Designing a minibinder against phosphohistidine phosphatase SixA

The target is the phosphohistidine phosphatase SixA from Succinivibrio, and the binder is a minibinder of 89 residues.

Target sequence: MRIIVMRHGEAIFCDDDRILSLTGQKEALDTAMQLKSFLGSVNRIICSPKTRAVQTANIVKSVLAESSDLDYLSDLTPSGDVDSVISYVEAVCKPDDTVLLVSHLPLVEYLSYEFVHMKRCSPSFKTACALVIDIEGRKTDFKRFITPFMAPVSYE

Starting binder sequence: GLTLEEIEPDVFDVVDKDGDKYRVKIGRALDEKGREVSVLLFLDENGKPVFAYMKLKLYRVKDNGELVEIKIYSEKLKEKLKDIFDSVL

Here is the predicted structure of the unmutated complex.
């Protein structure tokens, strides 16, 4: 299984909600284009139901996925439960799937700790940053960390 | 002990449903497993962090950066803090 952990793009307050700014839209598109260059497409997109995450997910879908609707998962919100997210992915995703998760701080940090077994520090998830991880059984490989408008970082 | 490690520069102005105003920042602190995670910081009028909120727990921020847990007994306050956290992060 390949998992992409992505933080939503930059957001602003608008009419009692937080929505993507123009900058946040451009960030999400750039990250999506970098992901396309690296891995081609995704099989499944699961996102937080918060507007800023849904908007980010739809931008990425337009580049990476020609498939059906987004899956929404409330445990991908900032106060969501990381173990519930992992259980959901294991229950609904196939071993050969490439799965995009669109979420928030701090949940993206917790997901990185659970998948990459980092002891102290996650990657610095600025808006629209994405972490690419390969998982085979209990073995996990950090493949790439993507920052919008910057060259990706890989560990090999 | 939990400690505040880093404070991001951006300030968010939040107004709750009751019209109460909060100035908040995102920071990073060590969690109970010693891992660095993002936290919500509530600021005083001088921009100094006085409270931190993470994982449904509220903390007083000491001058040395130590976080001391404050128990929340009000369910209304618990919901308000969670809503602010979910809206900012």
């Amino acid at each position: 299984m390949r998992i992409i952990v992505m933080r939503h793009g930059e957001a602003i307050f608008c009419d009692d909600d937080r929505i993507l700014s123009l900058t946040g839209q451009k960030e999400a598109l750039d990250t999506a284009m970098q992901l396309k260059s690296f891995l081609g497409s995704v099989n499944r997109i699961i996102c937080s139901p918060k507007t800023r995450a849904v908007q980010t997910a739809n931008i990425v879908k337009s580049v990476l996925a020609e498939s059906s609707d987004l899956d929404y998962l409330s445990d991908l919100t900032p106060s969501g439960d990381v173990d519930s997210v992992i259980s959901y992915v294991e229950a609904v995703c196939k071993p050969d799937d490439t799965v995009l998760l669109v979420s928030h701080l701090p949940l993206v940090e917790y997901l990185s700790y659970e998948f990459v077994h980092m002891k102290r520090c996650s990657p610095s998830f600025k808006t629209a940053c994405a972490l690419v991880i390969d998982i085979e059984g209990r073995k996990t490989d950090f493949k790439r960390f993507i920052t919008p408008f910057m060259a990706p970082v890989s560990y090999e | 002990g939990l400690t505040l490690e880093e404070i991001e520069p951006d300030v968010f102005d939040v107004v709750d449903k009751d019209g109460d105003k909060y100035r908040v920042k995102i920071g990073r602190a060590l969690d109970e497993k010693g891992r660095e995670v993002s936290v919500l910081l509530f600021l005083d009028e001088n921009g100094k962090p006085v409270f931190a909120y993470m994982k449904l727990k509220l903390y007083r921020v000491k001058d040395n950066g130590e976080l001391v847990e404050i128990k929340i007994y009000s369910e209304k306050l618990k919901e308000k803090l969670k809503d602010i956290f979910d809206s900012v992060l």

All the structures and binding outcomes below are computed, and none has been tested by experiment.

Step 1. The starting design served as the first working design, meaning the best so far, against which each new variant was compared. Two binder edits were made together: glutamate 36 to aspartate, in strand 4, and leucine 89 to tryptophan, at the C-terminal end. The variant is expected to be a weaker binder, so the working design stayed as it was. Leu89 had rested against target Pro78 and Leu105, with its backbone hydrogen-bonded to target His8 and His104. Trp89 kept all of this and added target Pro106 and a backbone bond to Arg52. Position 36 kept its backbone bond to target Tyr113 but lost the one to Arg120, and binder Lys82 lost its hydrogen bond to target Ser79. These losses may have outweighed the extra aromatic contact, though the two edits cannot be separated.

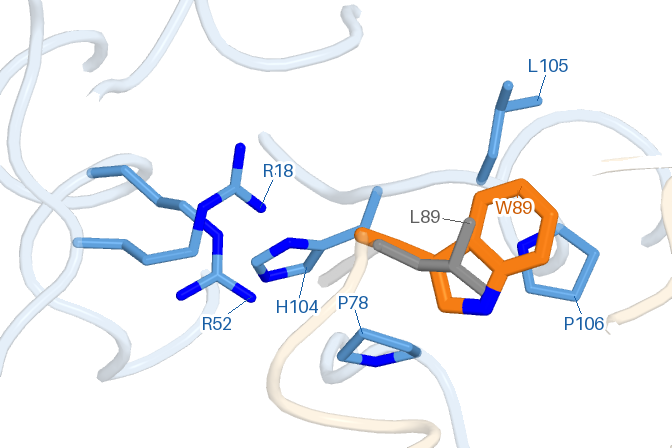
Leucine 89 to tryptophan, with the old binder side chain in gray, the new one in orange and target residues, including Pro78, Leu105 and Pro106, in blue. Here and below, any dashes link polar atoms that lie close in one sampled model; a bond that most other predictions lack is treated as absent in the text.

Step 2. Four binder edits came together: glutamate 5 to lysine, serine 38 to alanine, valine 88 to alanine and leucine 89 to isoleucine. Predicted affinity fell sharply, and the working design was kept. The model gave no reliable placement for this variant, so its new contacts cannot be read. In the working design, Ser38 in strand 4 hydrogen-bonded to target Glu109 through both side chain and backbone, and touched Leu105 and Pro106. Alanine cannot make the side-chain bond, which may have contributed, but three other edits were present.

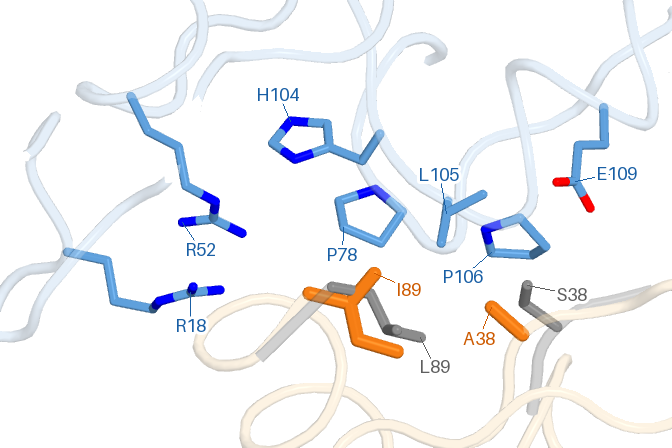
Serine 38 to alanine and leucine 89 to isoleucine, near target Leu105, Pro106 and Glu109.

Step 3. The edits were isoleucine 26 to valine, aspartate 31 to glutamate, glutamate 36 to alanine and phenylalanine 85 to leucine. This variant ranked lower, and none of its edits was carried forward. Phe85, on the binder's C-terminal helix, had lain against target Pro78, Ser79 and Pro106; Leu85 kept the first two and lost Pro106. Glu31 gained a hydrogen bond to target Tyr110, while Ala36 lost the backbone bond to Arg120. A plausible reading is that leucine, smaller and not aromatic, covers this proline-lined surface less well, but the result belongs to all four edits.

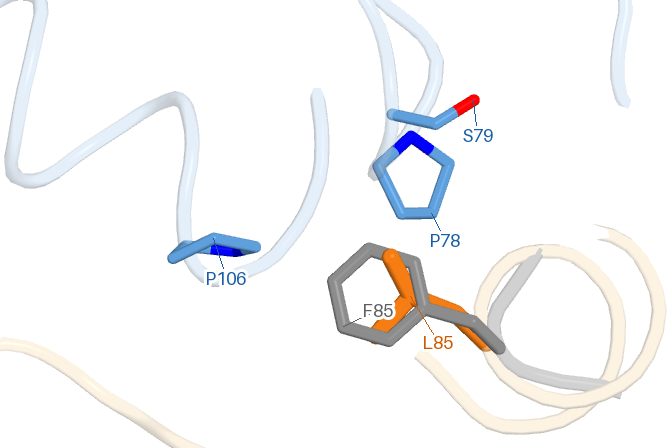
Phenylalanine 85 to leucine, beside target Pro78, Ser79 and Pro106.

Step 4. Here glutamate 5 became arginine, serine 38 lysine, lysine 82 leucine and aspartate 86 glutamate. Predicted binding was essentially unchanged, and the working design stayed in place. Lys38 kept the backbone bond to target Glu109 and the contact with Leu105. Leu82 gave up the hydrogen bond that Lys82 had made to target Ser79. Glu86, on the C-terminal helix, held on to its hydrogen bonds with Ser79 and Arg52 and added a salt bridge to target Lys50. Gains and losses may have cancelled: glutamate keeps the negative charge that suits Lys50, while leucine cannot hydrogen-bond through its side chain.

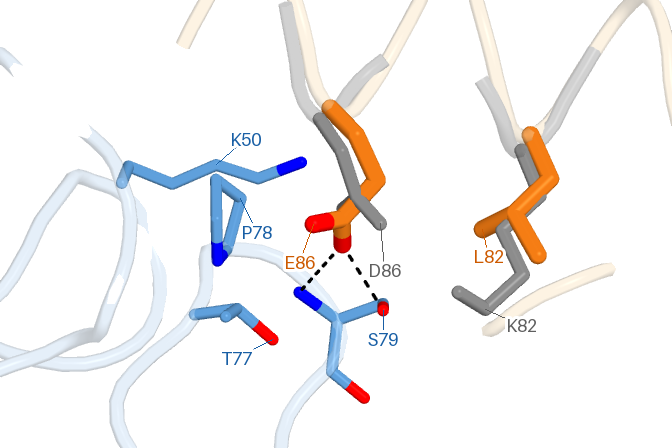
Lysine 82 to leucine and aspartate 86 to glutamate, near target Lys50, Pro78 and Ser79.

Step 5. Two strand 4 residues were edited: arginine 35 to lysine and valine 37 to threonine. The pair is predicted to diminish binding, so the working design did not change. Arg35 had touched target Tyr110 and Tyr113 and formed a salt bridge with Glu114. Lys35 touched Tyr113 and Met118 instead, without the salt bridge. Thr37 kept its contact with Tyr110 and gained a hydrogen bond to it. The lost salt bridge is the likeliest cost, since the added hydrogen bond did not make up for the pair's effect.

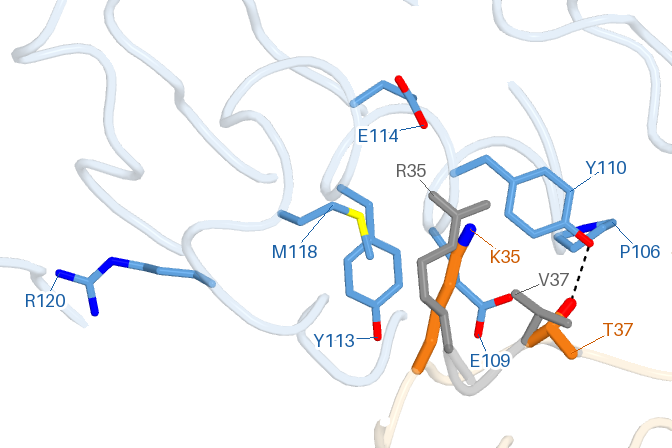
Arginine 35 to lysine and valine 37 to threonine, facing target Tyr110, Tyr113 and Glu114.

Step 6. The four edits were arginine 28 to serine, serine 38 to threonine, methionine 54 to arginine and leucine 89 to isoleucine. The variant is expected to be a much weaker binder, and the working design was retained. Again the model could not place it dependably, so there are no new contacts to compare. Threonine, like serine, has a hydroxyl group, so loss of that group cannot be the explanation at position 38. The cause remains open among the four edits.

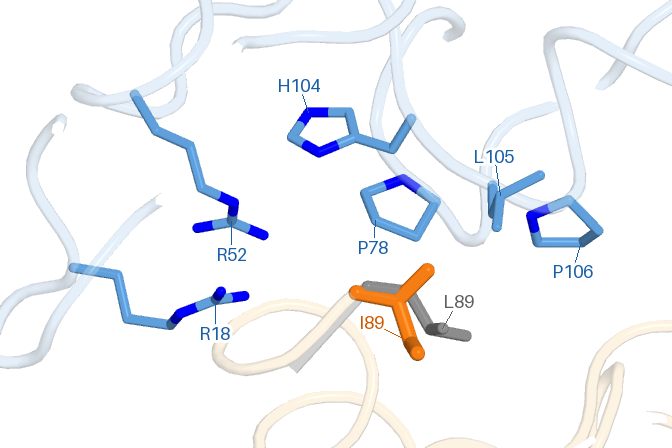
Leucine 89 to isoleucine, near target Pro78, His104 and Leu105.

Step 7. Valine 39 was changed to serine, methionine 54 to phenylalanine, glutamate 79 to lysine and leucine 89 to phenylalanine. The variant ranked level with the working design, which was not replaced. Phe89 reproduced what Leu89 did, touching target Pro78 and Leu105 and keeping the backbone bonds to His8 and His104. Positions 39 and 79 had no lasting contact with the target before or after, and position 54 only grazed Tyr110. Large, oily side chains such as leucine and phenylalanine may be interchangeable at the C-terminus, at least in this combination.

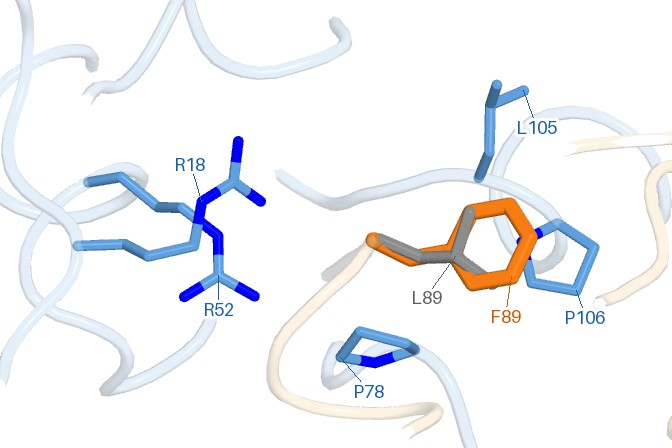
Leucine 89 to phenylalanine, near target Pro78, Leu105 and Pro106.

Step 8. The edits were valine 11 to leucine, glutamate 36 to tyrosine, serine 38 to phenylalanine and leucine 89 to valine. Predicted affinity dropped by a large margin, leaving the working design as it was. With no trustworthy pose, the contacts cannot show why. Phenylalanine is far bulkier than serine and cannot hydrogen-bond to target Glu109 through its side chain, which may have hurt, but no edit can be singled out.

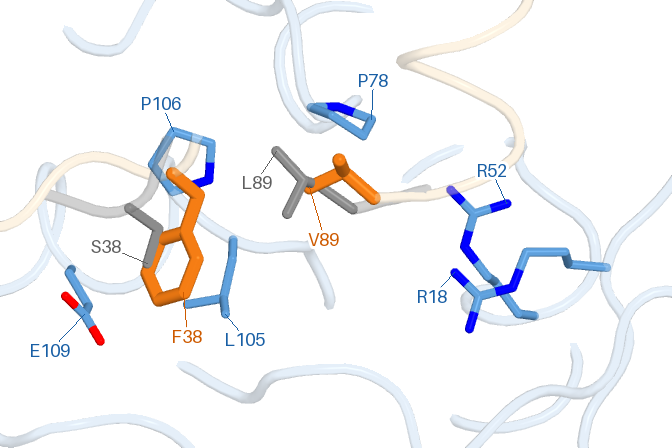
Serine 38 to phenylalanine and leucine 89 to valine, near target Pro78, Leu105 and Glu109.

Step 9. Phenylalanine 12 became aspartate, glutamate 36 valine, serine 38 isoleucine and aspartate 86 glutamine. This variant ranked far lower, and the working design was kept. Its position on the target could not be modelled with confidence. Beforehand, Phe12 in strand 2 had rested on target Phe13, and Asp86 had hydrogen-bonded to Ser79. Glutamine can hydrogen-bond but has no charge to offer nearby Lys50, while aspartate 12 would put a charge where an aromatic ring had met another. Either change might matter, and the step does not tell them apart.

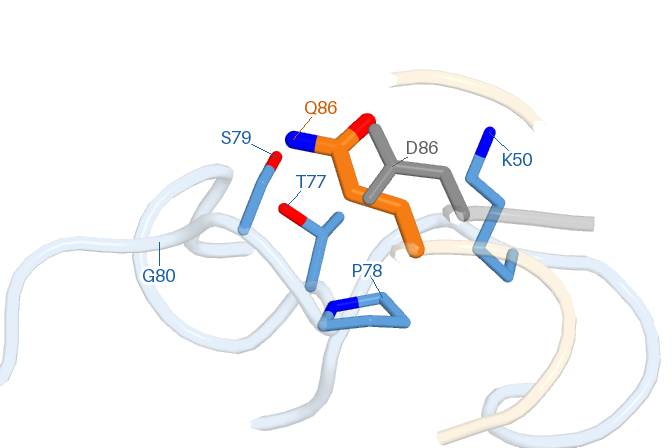
Aspartate 86 to glutamine, laid onto the earlier design's pose, near target Lys50, Pro78 and Ser79.

Step 10. Arginine 28 was changed to tyrosine, arginine 35 to isoleucine, glutamate 36 to leucine and lysine 82 to arginine. The variant is expected to bind less well, and no edit was carried forward. Ile35 kept target Tyr113 and reached Met118, but lost Tyr110 and the salt bridge to Glu114. Leu36 kept only the backbone bond to Tyr113, and Arg82 touched Ser79 without the former hydrogen bond. An uncharged isoleucine cannot pair with Glu114, which probably accounts for part of the fall.

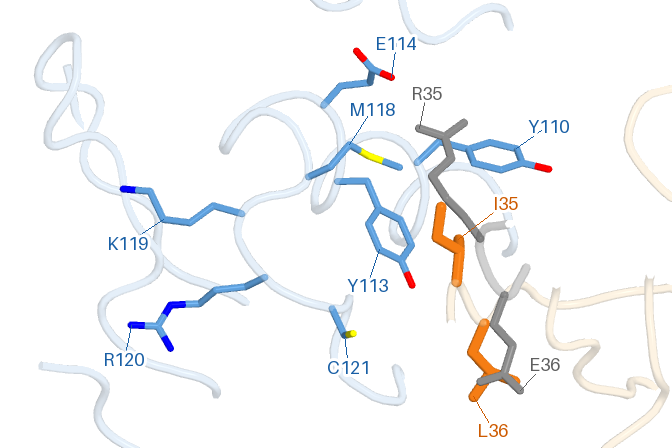
Arginine 35 to isoleucine and glutamate 36 to leucine, near target Tyr113, Glu114 and Arg120.

Step 11. Two edits were made on the C-terminal helix: lysine 82 to tyrosine and serine 87 to phenylalanine. Together they are predicted to boost binding, and this variant became the new working design. Ser87 had offered only a backbone hydrogen bond to target Arg18. Phe87 kept that bond and added contacts with target Phe13, Asp17 and Arg18. Tyr82 still touched Ser79 but no longer hydrogen-bonded to it. Binder Thr3 and Leu4 now met Phe13, and Asp86 formed a salt bridge with Lys50. The new aromatic surface against Phe13 is a likely source of the gain, though the two edits were not tested apart.

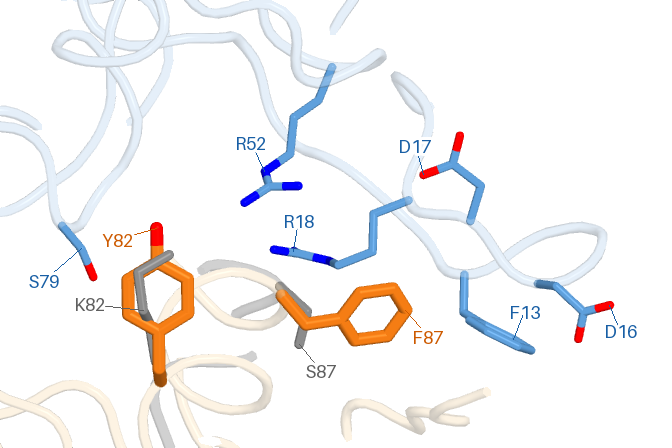
Lysine 82 to tyrosine and serine 87 to phenylalanine, near target Phe13, Asp17, Arg18 and Ser79.

Step 12. From this new working design, serine 38 was changed to glycine and lysine 55 to isoleucine. Predicted affinity fell steeply, and both edits were dropped. Gly38 lost both hydrogen bonds to target Glu109 and nearly all contact with Leu105 and Pro106. Ile55, in a loop, kept Tyr110 and gained Pro106. Glycine has no side chain to fill the space or bond to Glu109, so position 38 is the more likely source of the damage.

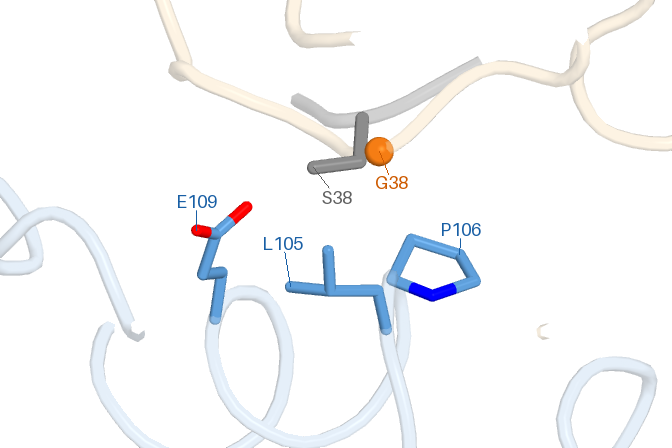
Serine 38 to glycine, near target Leu105, Pro106 and Glu109.

Step 13. The edits were glutamate 36 to glutamine and phenylalanine 85 to leucine. The variant ranked far below the working design, which stayed in place. Leu85 again lost target Pro106 while keeping Pro78 and Ser79. Gln36 kept the backbone bond to Tyr113 but not the one to Arg120. Farther away, Thr3 and Leu4 lost their contact with Phe13, and Arg35 lost Tyr110. The smaller leucine may explain part of this, but the contacts do not account for so large a drop.

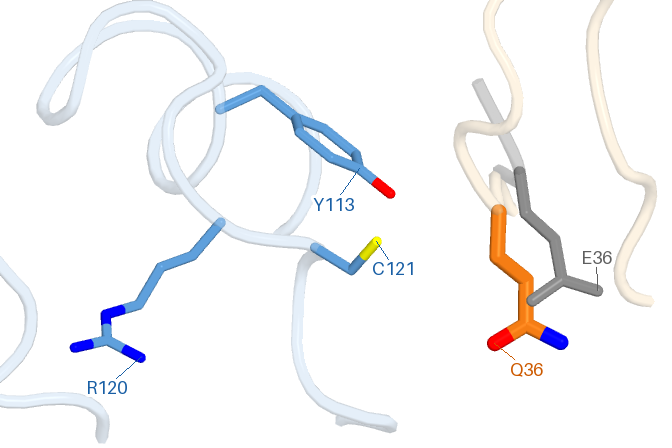
Glutamate 36 to glutamine, near target Tyr113, Arg120 and Cys121.

Step 14. Glycine 34 was changed to aspartate, glutamate 36 to tryptophan, phenylalanine 85 to lysine and aspartate 86 to phenylalanine. The variant is expected to be a far weaker binder, and the working design was unchanged. Trp36 kept both backbone bonds and added contacts with target Arg120 and Cys121. Lys85 held only Pro78 and a hydrogen bond to Ser79. Phe86 touched Lys50, Thr77, Pro78 and Ser79, but the salt bridge to Lys50 was gone. More contact did not mean better predicted binding; losing the negative charge opposite Lys50 is one plausible reason among four edits.

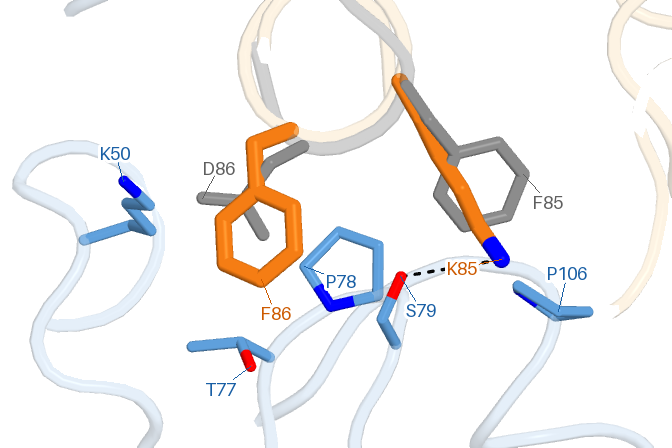
Phenylalanine 85 to lysine and aspartate 86 to phenylalanine, near target Lys50, Pro78, Ser79 and Pro106.

Step 15. Four edits came together: threonine 3 to valine, aspartate 10 to asparagine, phenylalanine 51 to tyrosine and leucine 56 to lysine. The variant ranked higher and replaced the working design, with all four edits carried forward. Val3, in strand 1, kept the contact with target Phe13 that Thr3 had made. Positions 10 and 51 had no lasting target contact, and position 56 only brushed Ser79. Arg35 gained Met118, while Leu4 lost Phe13 and Glu36 lost its backbone bond to Arg120. Valine is less polar than threonine and so may suit Phe13 better, but the contacts do not clearly explain the gain.

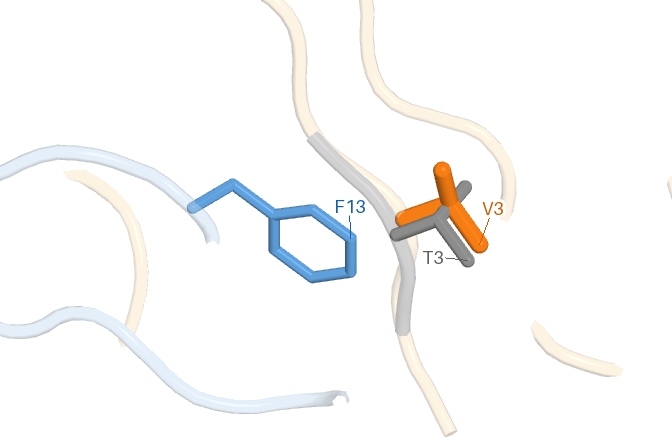
Threonine 3 to valine, beside target Phe13.

Step 16. Valine 37 was changed to methionine and phenylalanine 85 to aspartate. Predicted affinity fell, and neither edit was kept. Met37 touched target Glu109 and Tyr113 as well as Tyr110, which Val37 had already met. Asp85 hydrogen-bonded to Ser79 but lost the contacts with Pro78 and Pro106. Replacing a large aromatic with a small charged residue against prolines probably cost more than the longer methionine returned.

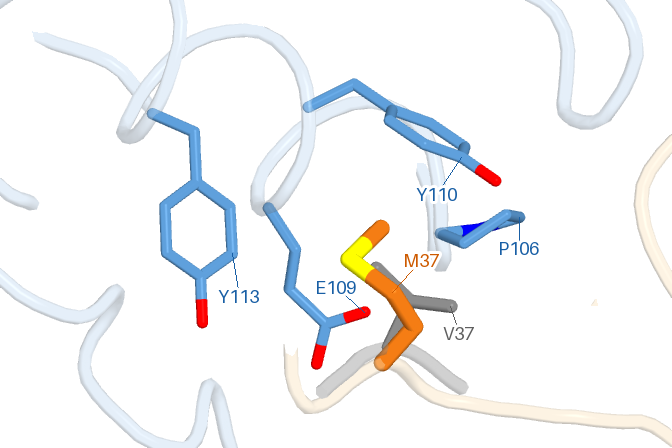
Valine 37 to methionine, near target Pro106, Glu109, Tyr110 and Tyr113.

The best design overall was therefore the one from step 15. It carries Val3, Asn10, Tyr51, Lys56, Tyr82 and Phe87, and it is predicted to bind far more strongly than the starting design.

Final binder sequence: GLVLEEIEPNVFDVVDKDGDKYRVKIGRALDEKGREVSVLLFLDENGKPVYAYMKKKLYRVKDNGELVEIKIYSEKLKEKLYDIFDFVL

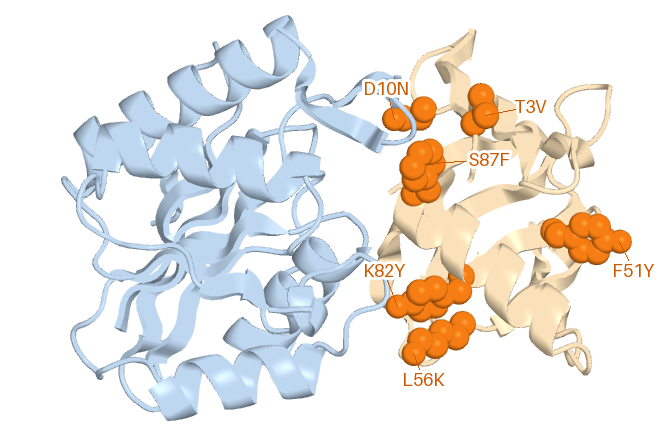
The whole final complex, with the target in pale blue, the binder in pale orange and the side chains that differ from the start as orange spheres.

What this target wants from a binder

The predictions favor a binder that meets the target with strand 4 and the C-terminal helix. In strand 4, they favor arginine at 35, where it touches Tyr110 and Tyr113 and pairs with Glu114; lysine and isoleucine both lost that pairing in lower-ranked variants. Valine at 37 suits Tyr110, and neither threonine nor methionine came out ahead in combination. Serine at 38 bonds to Glu109. Lysine there was tolerated in one mixture, whereas alanine, threonine, phenylalanine, isoleucine and glycine all appeared in variants that ranked far lower. Glutamate at 36 is best left alone, although its recorded contacts come from the backbone and do not explain why.

On the helix, a large aromatic at 85 suits Pro78, Ser79 and Pro106; leucine, lysine and aspartate all came with losses. A negative charge at 86 suits Lys50: glutamate held level in its mixture, while glutamine and phenylalanine accompanied large drops. Phenylalanine at 87 reaches Phe13, Asp17 and Arg18, and arrived with a predicted gain shared with tyrosine 82. At 89, leucine or phenylalanine fits beside Pro78 and Leu105, while isoleucine and valine appeared only in much weaker mixtures. In strand 1, valine at 3 fits against Phe13.

The predictions warn against trading away the charges that face Glu114 and Lys50, shrinking the aromatic at 85, or counting contacts as if each were a gain. Most edits were made in groups, so these preferences are best treated as starting points for single-edit tests.